Engineer: The target is a flowering-plant protein annotated as a bifunctional inhibitor/plant lipid transfer protein/seed storage helical domain-containing protein: MEQKKFVALLMVVVVMASSMWKGSKGLSLCNMDEDGLEACKPSVTQPNPVDPSPDCCKALDGADLKCLCSYKNSSELPLLGIDLTLAASLPAKCNLTPPDNC

The starting design is a 90-residue minibinder: HSQAEENEREERRLLRMAVRLIMRMARIMRRMAAREAQEETEEHEEEDERDKRELERLFRRLMRIIMRAMSKGYQNILFLIMLEARRALA

Folding the sequences together gives this model.
């Protein structure tokens, strides 16, 4: 019970923060919201990545690819199940131009 | 050096710190859950109290990072911190 109190308070604070960055969306990573990330996850998760769905490619088309590229050496994205090598190749699979140095 | 570059460096440092705190909190919560499945003893009660105090310390540190990120508008790391907290703590 008490451990879940801390998680609940954290979630409340994060929800309030997302309201501050509103428009219709809340928080996002480089203009990719949680729905976009979930759509792309099967294409960037080992061991059997799939070709990106239309929803994934749409989310990537709307995303800030230079911003996403800045996370290419992160130790944090792999904790979320994202293979950084697969992620780096994903824009090309959606017929998008990858940023330089990616 | 520009303010934007300094903010990007701080943003990444805050993200790393927050993720480390979340991972430590997750380990403590798993250890407490494992003890809850066992017979209660005086030793287990003392370990639980130590773990609760450590969780409170870690939570306060994490909240300071979140408050800083909110005040600076670091929404990218707030997004990642939220996802990691849900994955590891919920």
């Amino acid at each position: 019970m008490e451990q879940k109190k801390f998680v609940a308070l954290l979630m409340v604070v994060v929800v309030m923060a997302s309201s501050m960055w509103k428009g219709s969306k809340g928080l996002s990573l480089c203009n990719m919201d949680e729905d976009g990330l979930e759509a792309c996850k099967p294409s960037v998760t080992q061991p059997n990545p799939v070709d990106p769905s239309p929803d994934c490619c749409k989310a990537l088309d709307g995303a800030d690819l230079k911003c996403l590229c800045s996370y290419k050496n992160s130790s944090e994205l792999p904790l979320l199940g994202i293979d950084l090598t697969l992620a780096a190749s994903l824009p090309a699979k959606c017929n998008l131009t990858p940023p330089d140095n990616c | 050096h520009s303010q934007a570059e300094e903010n990007e460096r701080e943003e990444r440092r805050l993200l790393r710190m927050a993720v480390r705190l979340i991972m430590r909190m997750a380990r403590i919560m798993r250890r407490m859950a494992a003890r809850e499945a066992q017979e209660e003893t005086e030793e287990h009660e003392e370990e639980d109290e130590r773990d609760k105090r450590e969780l409170e310390r870690l939570f306060r540190r994490l909240m300071r990072i979140i408050m800083r990120a909110m005040s600076k508008g670091y929404q990218n790391i707030l997004f990642l911190i939220m996802l990691e907290a849900r994955r590891a703590l919920a």

What does the site look like?

Analyst: Binder helix 2 lies along a hydrophobic target helix, from Phe6 to Met20. Helix 3 covers the target loop around Leu27 and Leu29 and reaches Glu34, Leu79 and Leu80. Helix 1 meets target Ser70, Tyr71 and Glu76. Every structure and outcome here comes from computation, not measurement.

Engineer: In the first step, binder Glu56 rests against target Phe6. Should Glu56 to Tyr go into the affinity-maturation round?

Analyst: It is optional; predicted binding seems unaffected. The tyrosine finds no lasting partner, so its ring apparently adds little. The starting design remains the reference, meaning the best so far.

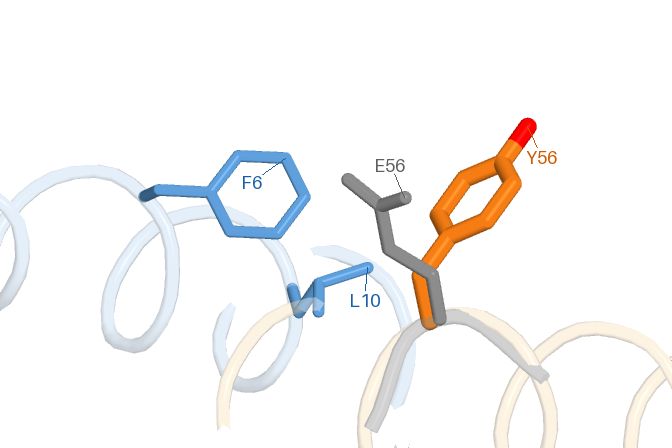
Glu56 to Tyr near target Phe6 and Leu10, with the old side chain gray, the new one orange and target residues blue. In every panel, a dashed line is a polar contact in that particular model; some don't hold up in repeat predictions, and the text doesn't count them.

Engineer: Binder Arg12 hydrogen-bonds to target Ser70 and touches Tyr71. Does Arg12 to His gain or lose affinity?

Analyst: It gains predicted affinity and becomes the reference. Histidine sits against both residues, here without those hydrogen bonds. A compact ring may fit this surface at less cost than a long, flexible arginine.

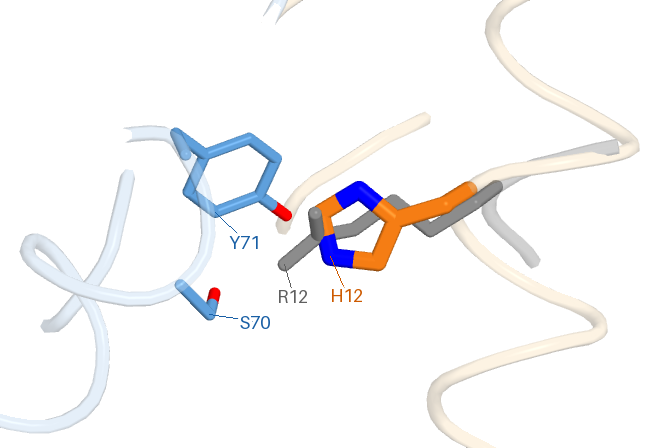
Arg12 to His beside target Ser70 and Tyr71.

Engineer: Further along helix 1, Val19 leans on target Glu76. Is Val19 to Ala expected to bind less well?

Analyst: Yes, predicted binding is weaker, so valine stays. Alanine hardly reaches Glu76, probably because a single methyl group cannot fill the space.

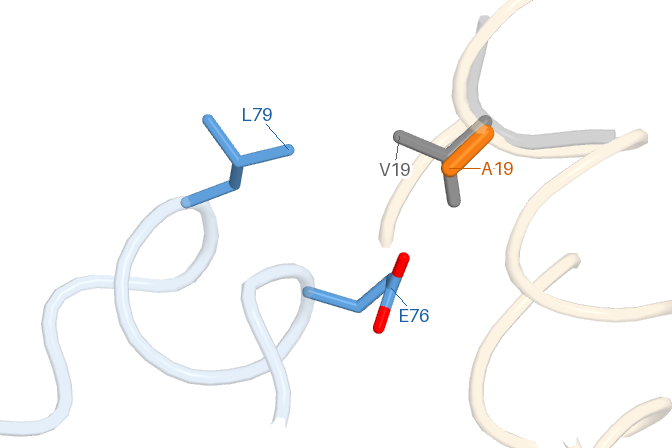
Val19 to Ala with target Glu76 and Leu79.

Engineer: On helix 3, Glu84 lies against target Leu79 and Leu80. Does Glu84 to Ile reduce affinity?

Analyst: No, it raises predicted affinity greatly and joins His12 in the reference. Isoleucine contacts target Glu76 and Leu80, while binder Met82 picks up target Met11. A hydrophobic side chain likely suits this leucine patch, and it removes a negative charge near Glu76.

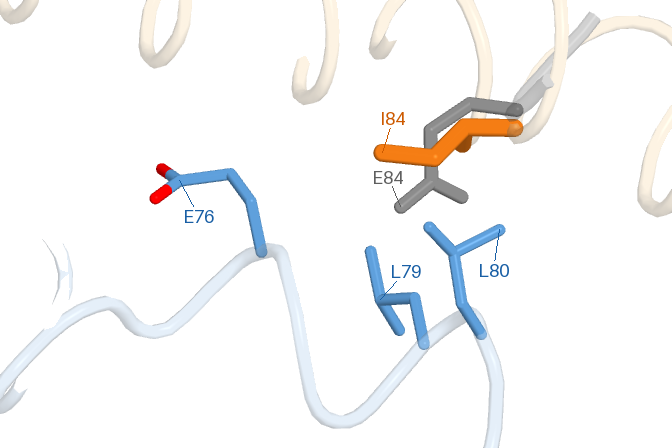
Glu84 to Ile among target Glu76, Leu79 and Leu80.

Engineer: Binder Glu56 now only grazes target Phe6. Is Glu56 to Gln worth including in maturation?

Analyst: It is optional; modelled binding seems unchanged, and the reference stands. Glutamine grazes Phe6 too, suggesting that the charge matters little here.

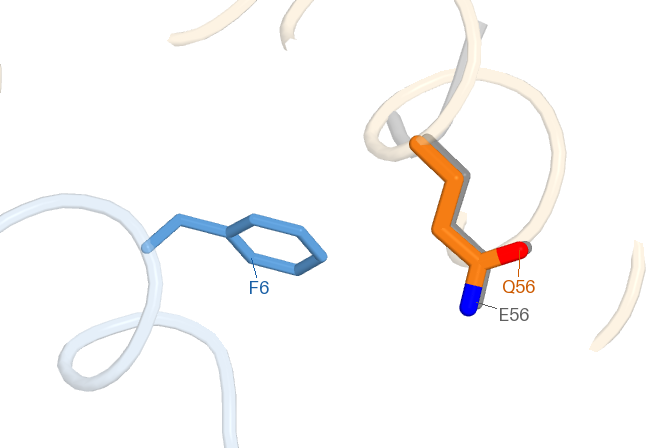
Glu56 to Gln beside target Phe6.

Engineer: Binder Asn76 touches Leu29 in the target loop and hydrogen-bonds to the Cys30 backbone. Explain whether Asn76 to His gains or loses affinity.

Analyst: It loses predicted affinity and is dropped. Histidine keeps both contacts, adds a backbone hydrogen bond to target Ser28 and touches Cys67, while binder Met82 loses target Met11. The ring may fit the loop less comfortably, but the contacts do not explain the loss.

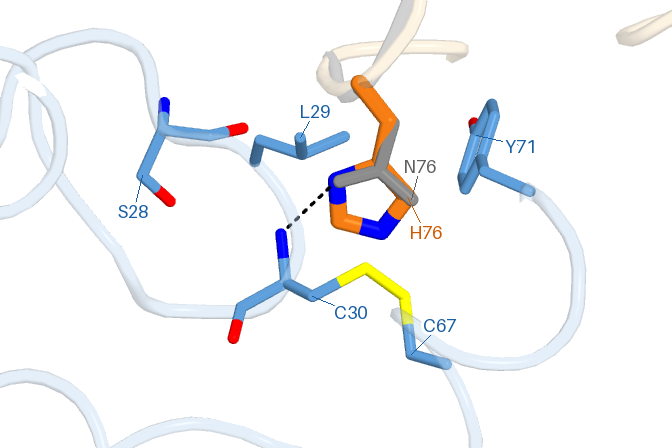
Asn76 to His with target Ser28, Leu29, Cys30 and Cys67.

Engineer: Arg86 on helix 3 forms a salt bridge with target Glu34. Would you expect Arg86 to Leu to bind less well?

Analyst: Yes, it is expected to bind more weakly, so arginine stays. Leucine reaches target Met11, but the salt bridge goes, as does the contact between binder Leu83 and target Glu34. The new hydrophobic contact probably cannot replace the charge pair.

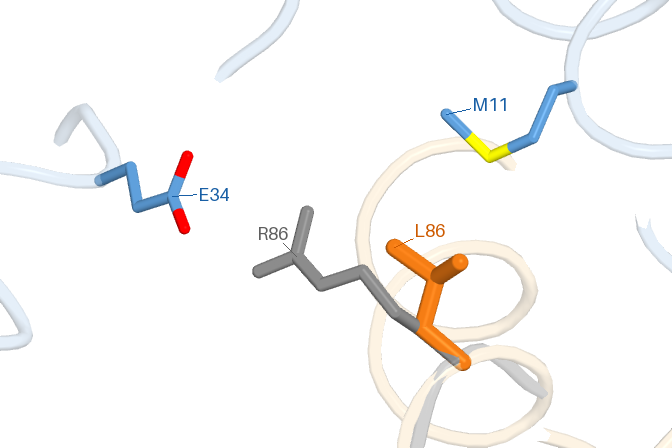
Arg86 to Leu with target Met11 and Glu34.

Engineer: Lys52 on helix 2 touches target Glu2. Does Lys52 to Asp lower affinity?

Analyst: No, predicted affinity stays as it is, and so does the reference. Aspartate holds no stable contact, which suggests that this peripheral pairing contributes little.

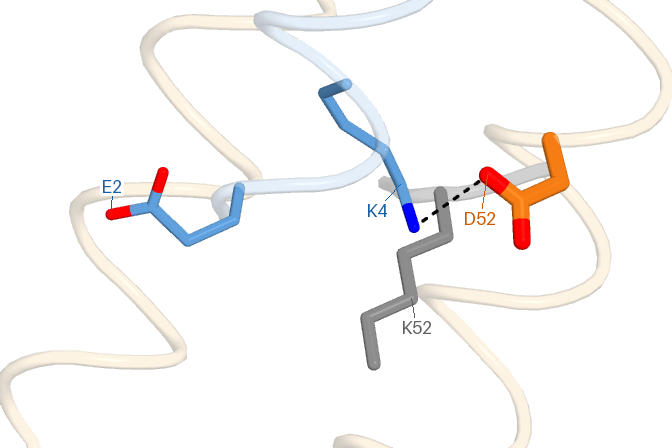
Lys52 to Asp near target Glu2 and Lys4.

Engineer: Ile77 on helix 3 just brushes target Tyr71. Should Ile77 to Ala go into the maturation round?

Analyst: Yes; it seems to boost binding in the prediction, and it enters the reference. Alanine also just brushes Tyr71, and no contact is gained, so the cause is unclear. Alanine's greater preference for helices is one possibility.

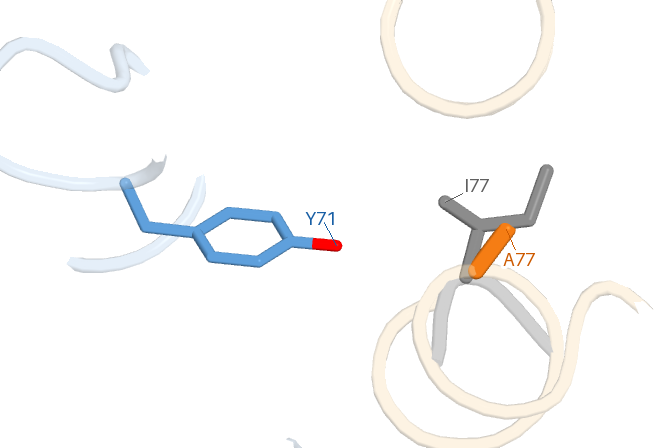
Ile77 to Ala beside target Tyr71.

Engineer: Binder Phe79 contacts target Leu27, Ser28, Leu29, Asp33, Glu34 and Leu37. Is affinity gained or lost with Phe79 to Asn?

Analyst: Predicted affinity falls sharply, so phenylalanine stays. Asparagine touches target Leu27 and hydrogen-bonds to Ser18 and the Ser28 backbone, but gives up the rest. Those bonds apparently cannot compensate for a large ring filling the space between loop and helix.

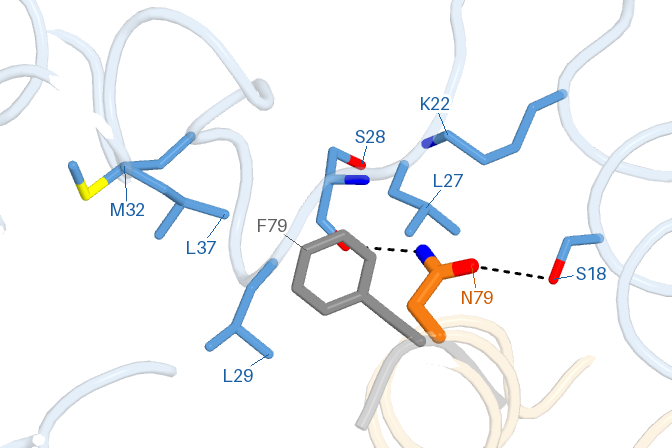
Phe79 to Asn with target Ser18, Leu27, Ser28, Leu29 and Leu37.

Engineer: Leu15 on helix 1 spans target Tyr71 and Glu76. Is Leu15 to Val expected to bind less well than the reference?

Analyst: Yes, modelled binding is weaker, and the mutation is left out. Valine keeps only Glu76, and binder Leu80 loses target Leu77. The shorter side chain seems to lack the reach for Tyr71.

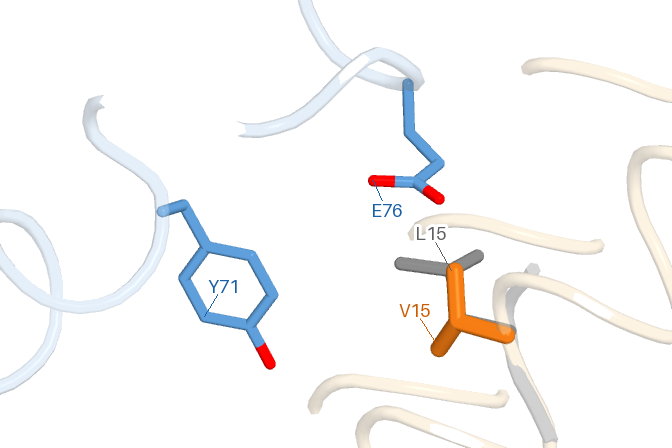
Leu15 to Val beside target Tyr71 and Glu76.

Engineer: Phe59 on helix 2 covers target Phe6, Leu9 and Leu10. Does Phe59 to Leu reduce affinity?

Analyst: No, computed affinity is about the same, and the reference holds. Leucine retains only Leu10, so a smaller hydrophobic contact may be enough here.

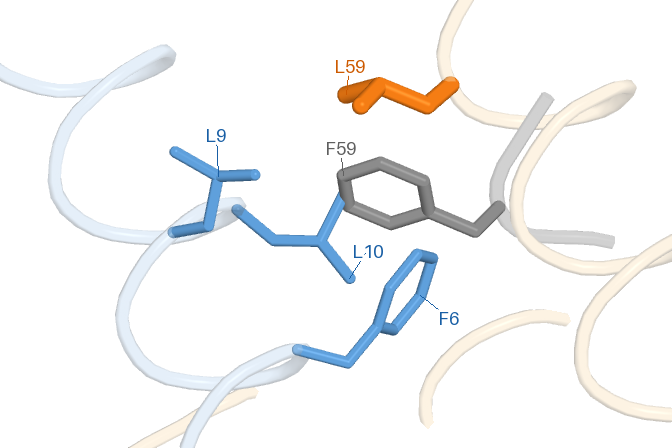
Phe59 to Leu against target Phe6, Leu9 and Leu10.

Engineer: Ala18 on helix 1 has no consistent target partner. Does Ala18 to Gly belong in the maturation round?

Analyst: It is optional; predicted binding seems unaffected, and the reference keeps alanine. Glycine has no partner either. It generally destabilizes helices, but no penalty is apparent in this step.

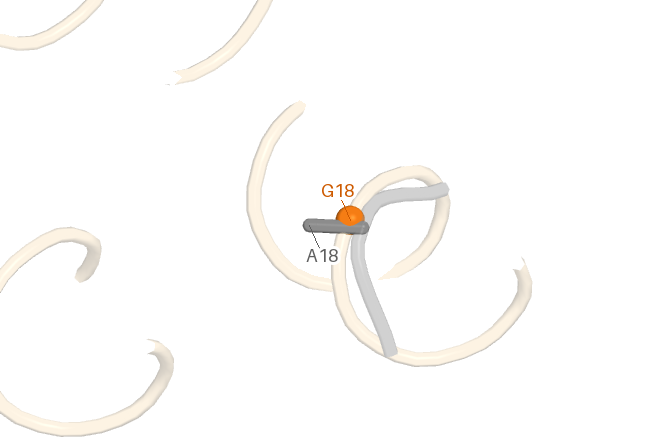
Ala18 to Gly, with no target residue close enough to draw.

Engineer: Binder Arg87 hydrogen-bonds to the backbone of target Leu79, touches target Leu80 and sits near Lys41. Explain whether Arg87 to Met gains or loses affinity.

Analyst: Neither; predicted affinity is conserved, and arginine stays. Methionine rests on target Leu79 without the hydrogen bond. Relief from repulsion by Lys41 may offset the lost contacts.

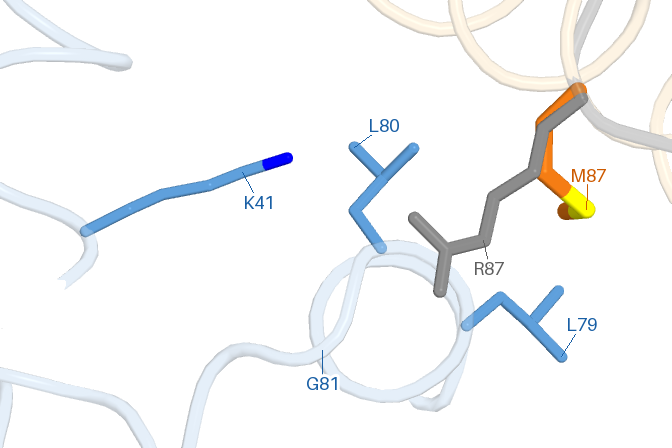
Arg87 to Met with target Lys41, Leu79 and Leu80.

Engineer: Met25 on helix 1 makes no lasting contact with the target. Would you expect Met25 to Val to weaken binding?

Analyst: No, comparable binding is expected, leaving the reference unchanged. Valine also stays clear, so the position probably contributes little. Binder Leu89 gains target Leu10 without evident benefit.

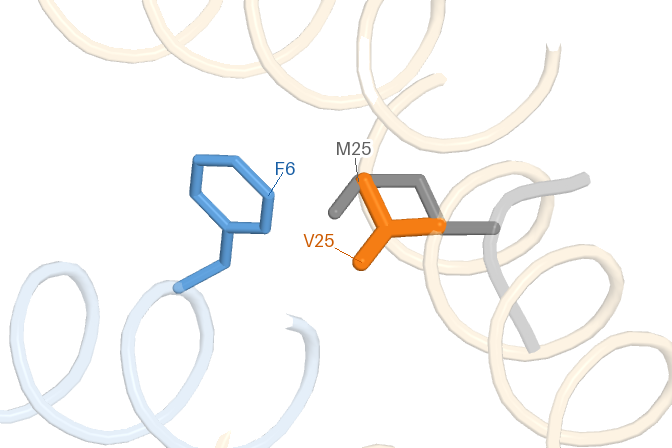
Met25 to Val near target Phe6.

Engineer: Binder Lys52 now scarcely reaches target Glu2. Does Lys52 to Glu cost affinity?

Analyst: No, modelled affinity holds level, and the reference keeps lysine. Glutamate touches Glu2 despite their like charges. As with aspartate, charge seems unimportant at this edge.

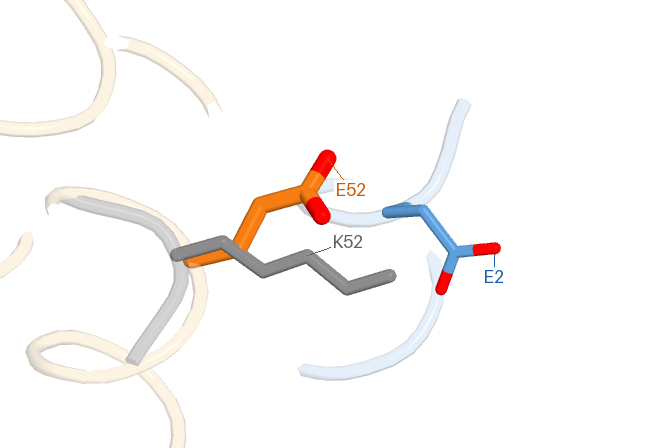
Lys52 to Glu beside target Glu2.

Engineer: Gln75 on helix 3 lies against target Trp21. Should Gln75 to Lys go forward into maturation?

Analyst: It is optional; predicted binding seems unaffected, so glutamine stays. Lysine keeps Trp21 and adds target Leu27. Either side chain can probably offer its methylene groups to the tryptophan.

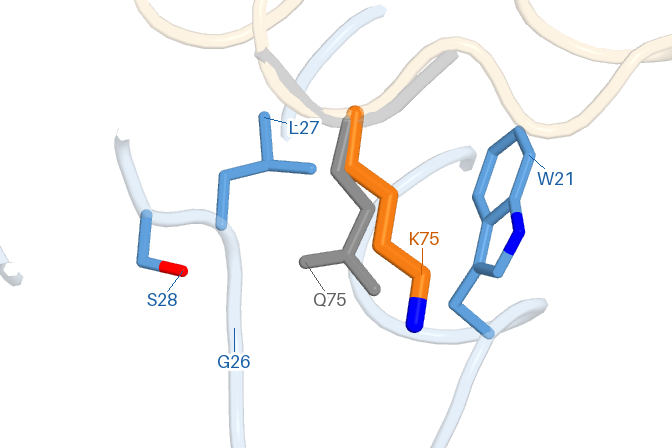
Gln75 to Lys with target Trp21, Gly26, Leu27 and Ser28.

Engineer: Which design comes out best overall?

Analyst: The one carrying Arg12 to His, Glu84 to Ile and Ile77 to Ala, which is predicted to bind far better than the start, with a confidently modelled interface: HSQAEENEREEHRLLRMAVRLIMRMARIMRRMAAREAQEETEEHEEEDERDKRELERLFRRLMRIIMRAMSKGYQNALFLIMLIARRALA

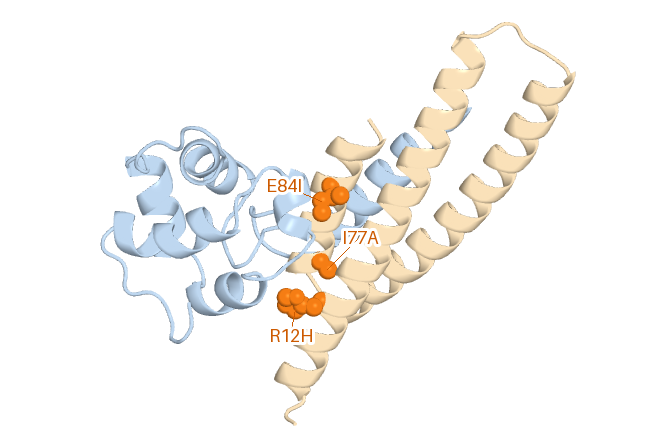
The final complex, with the target pale blue, the binder pale orange and side chains that differ from the start as orange spheres.

Engineer: What does this target want from a binder?

Analyst: The predictions favor an interface centered on binder helix 3. That means a large hydrophobic ring at 79 against the target loop, a hydrophobic residue such as isoleucine at 84 by the leucine patch, and arginine at 86 to pair with target Glu34. They prefer asparagine to histidine at 76 and alanine to isoleucine at 77, for less certain reasons. On helix 1, they favor histidine at 12 and enough hydrophobic reach, from Leu15 and Val19, to cover target Tyr71 and Glu76.

Binder positions 18, 25, 52, 56, 59, 75 and 87 tolerate the mutations tried, without predicted gain. The predictions argue against an acid at 84, shorter side chains at 15 or 19, losing the salt bridge at 86, and especially trading the ring at 79 for a small polar group, even one that makes new hydrogen bonds.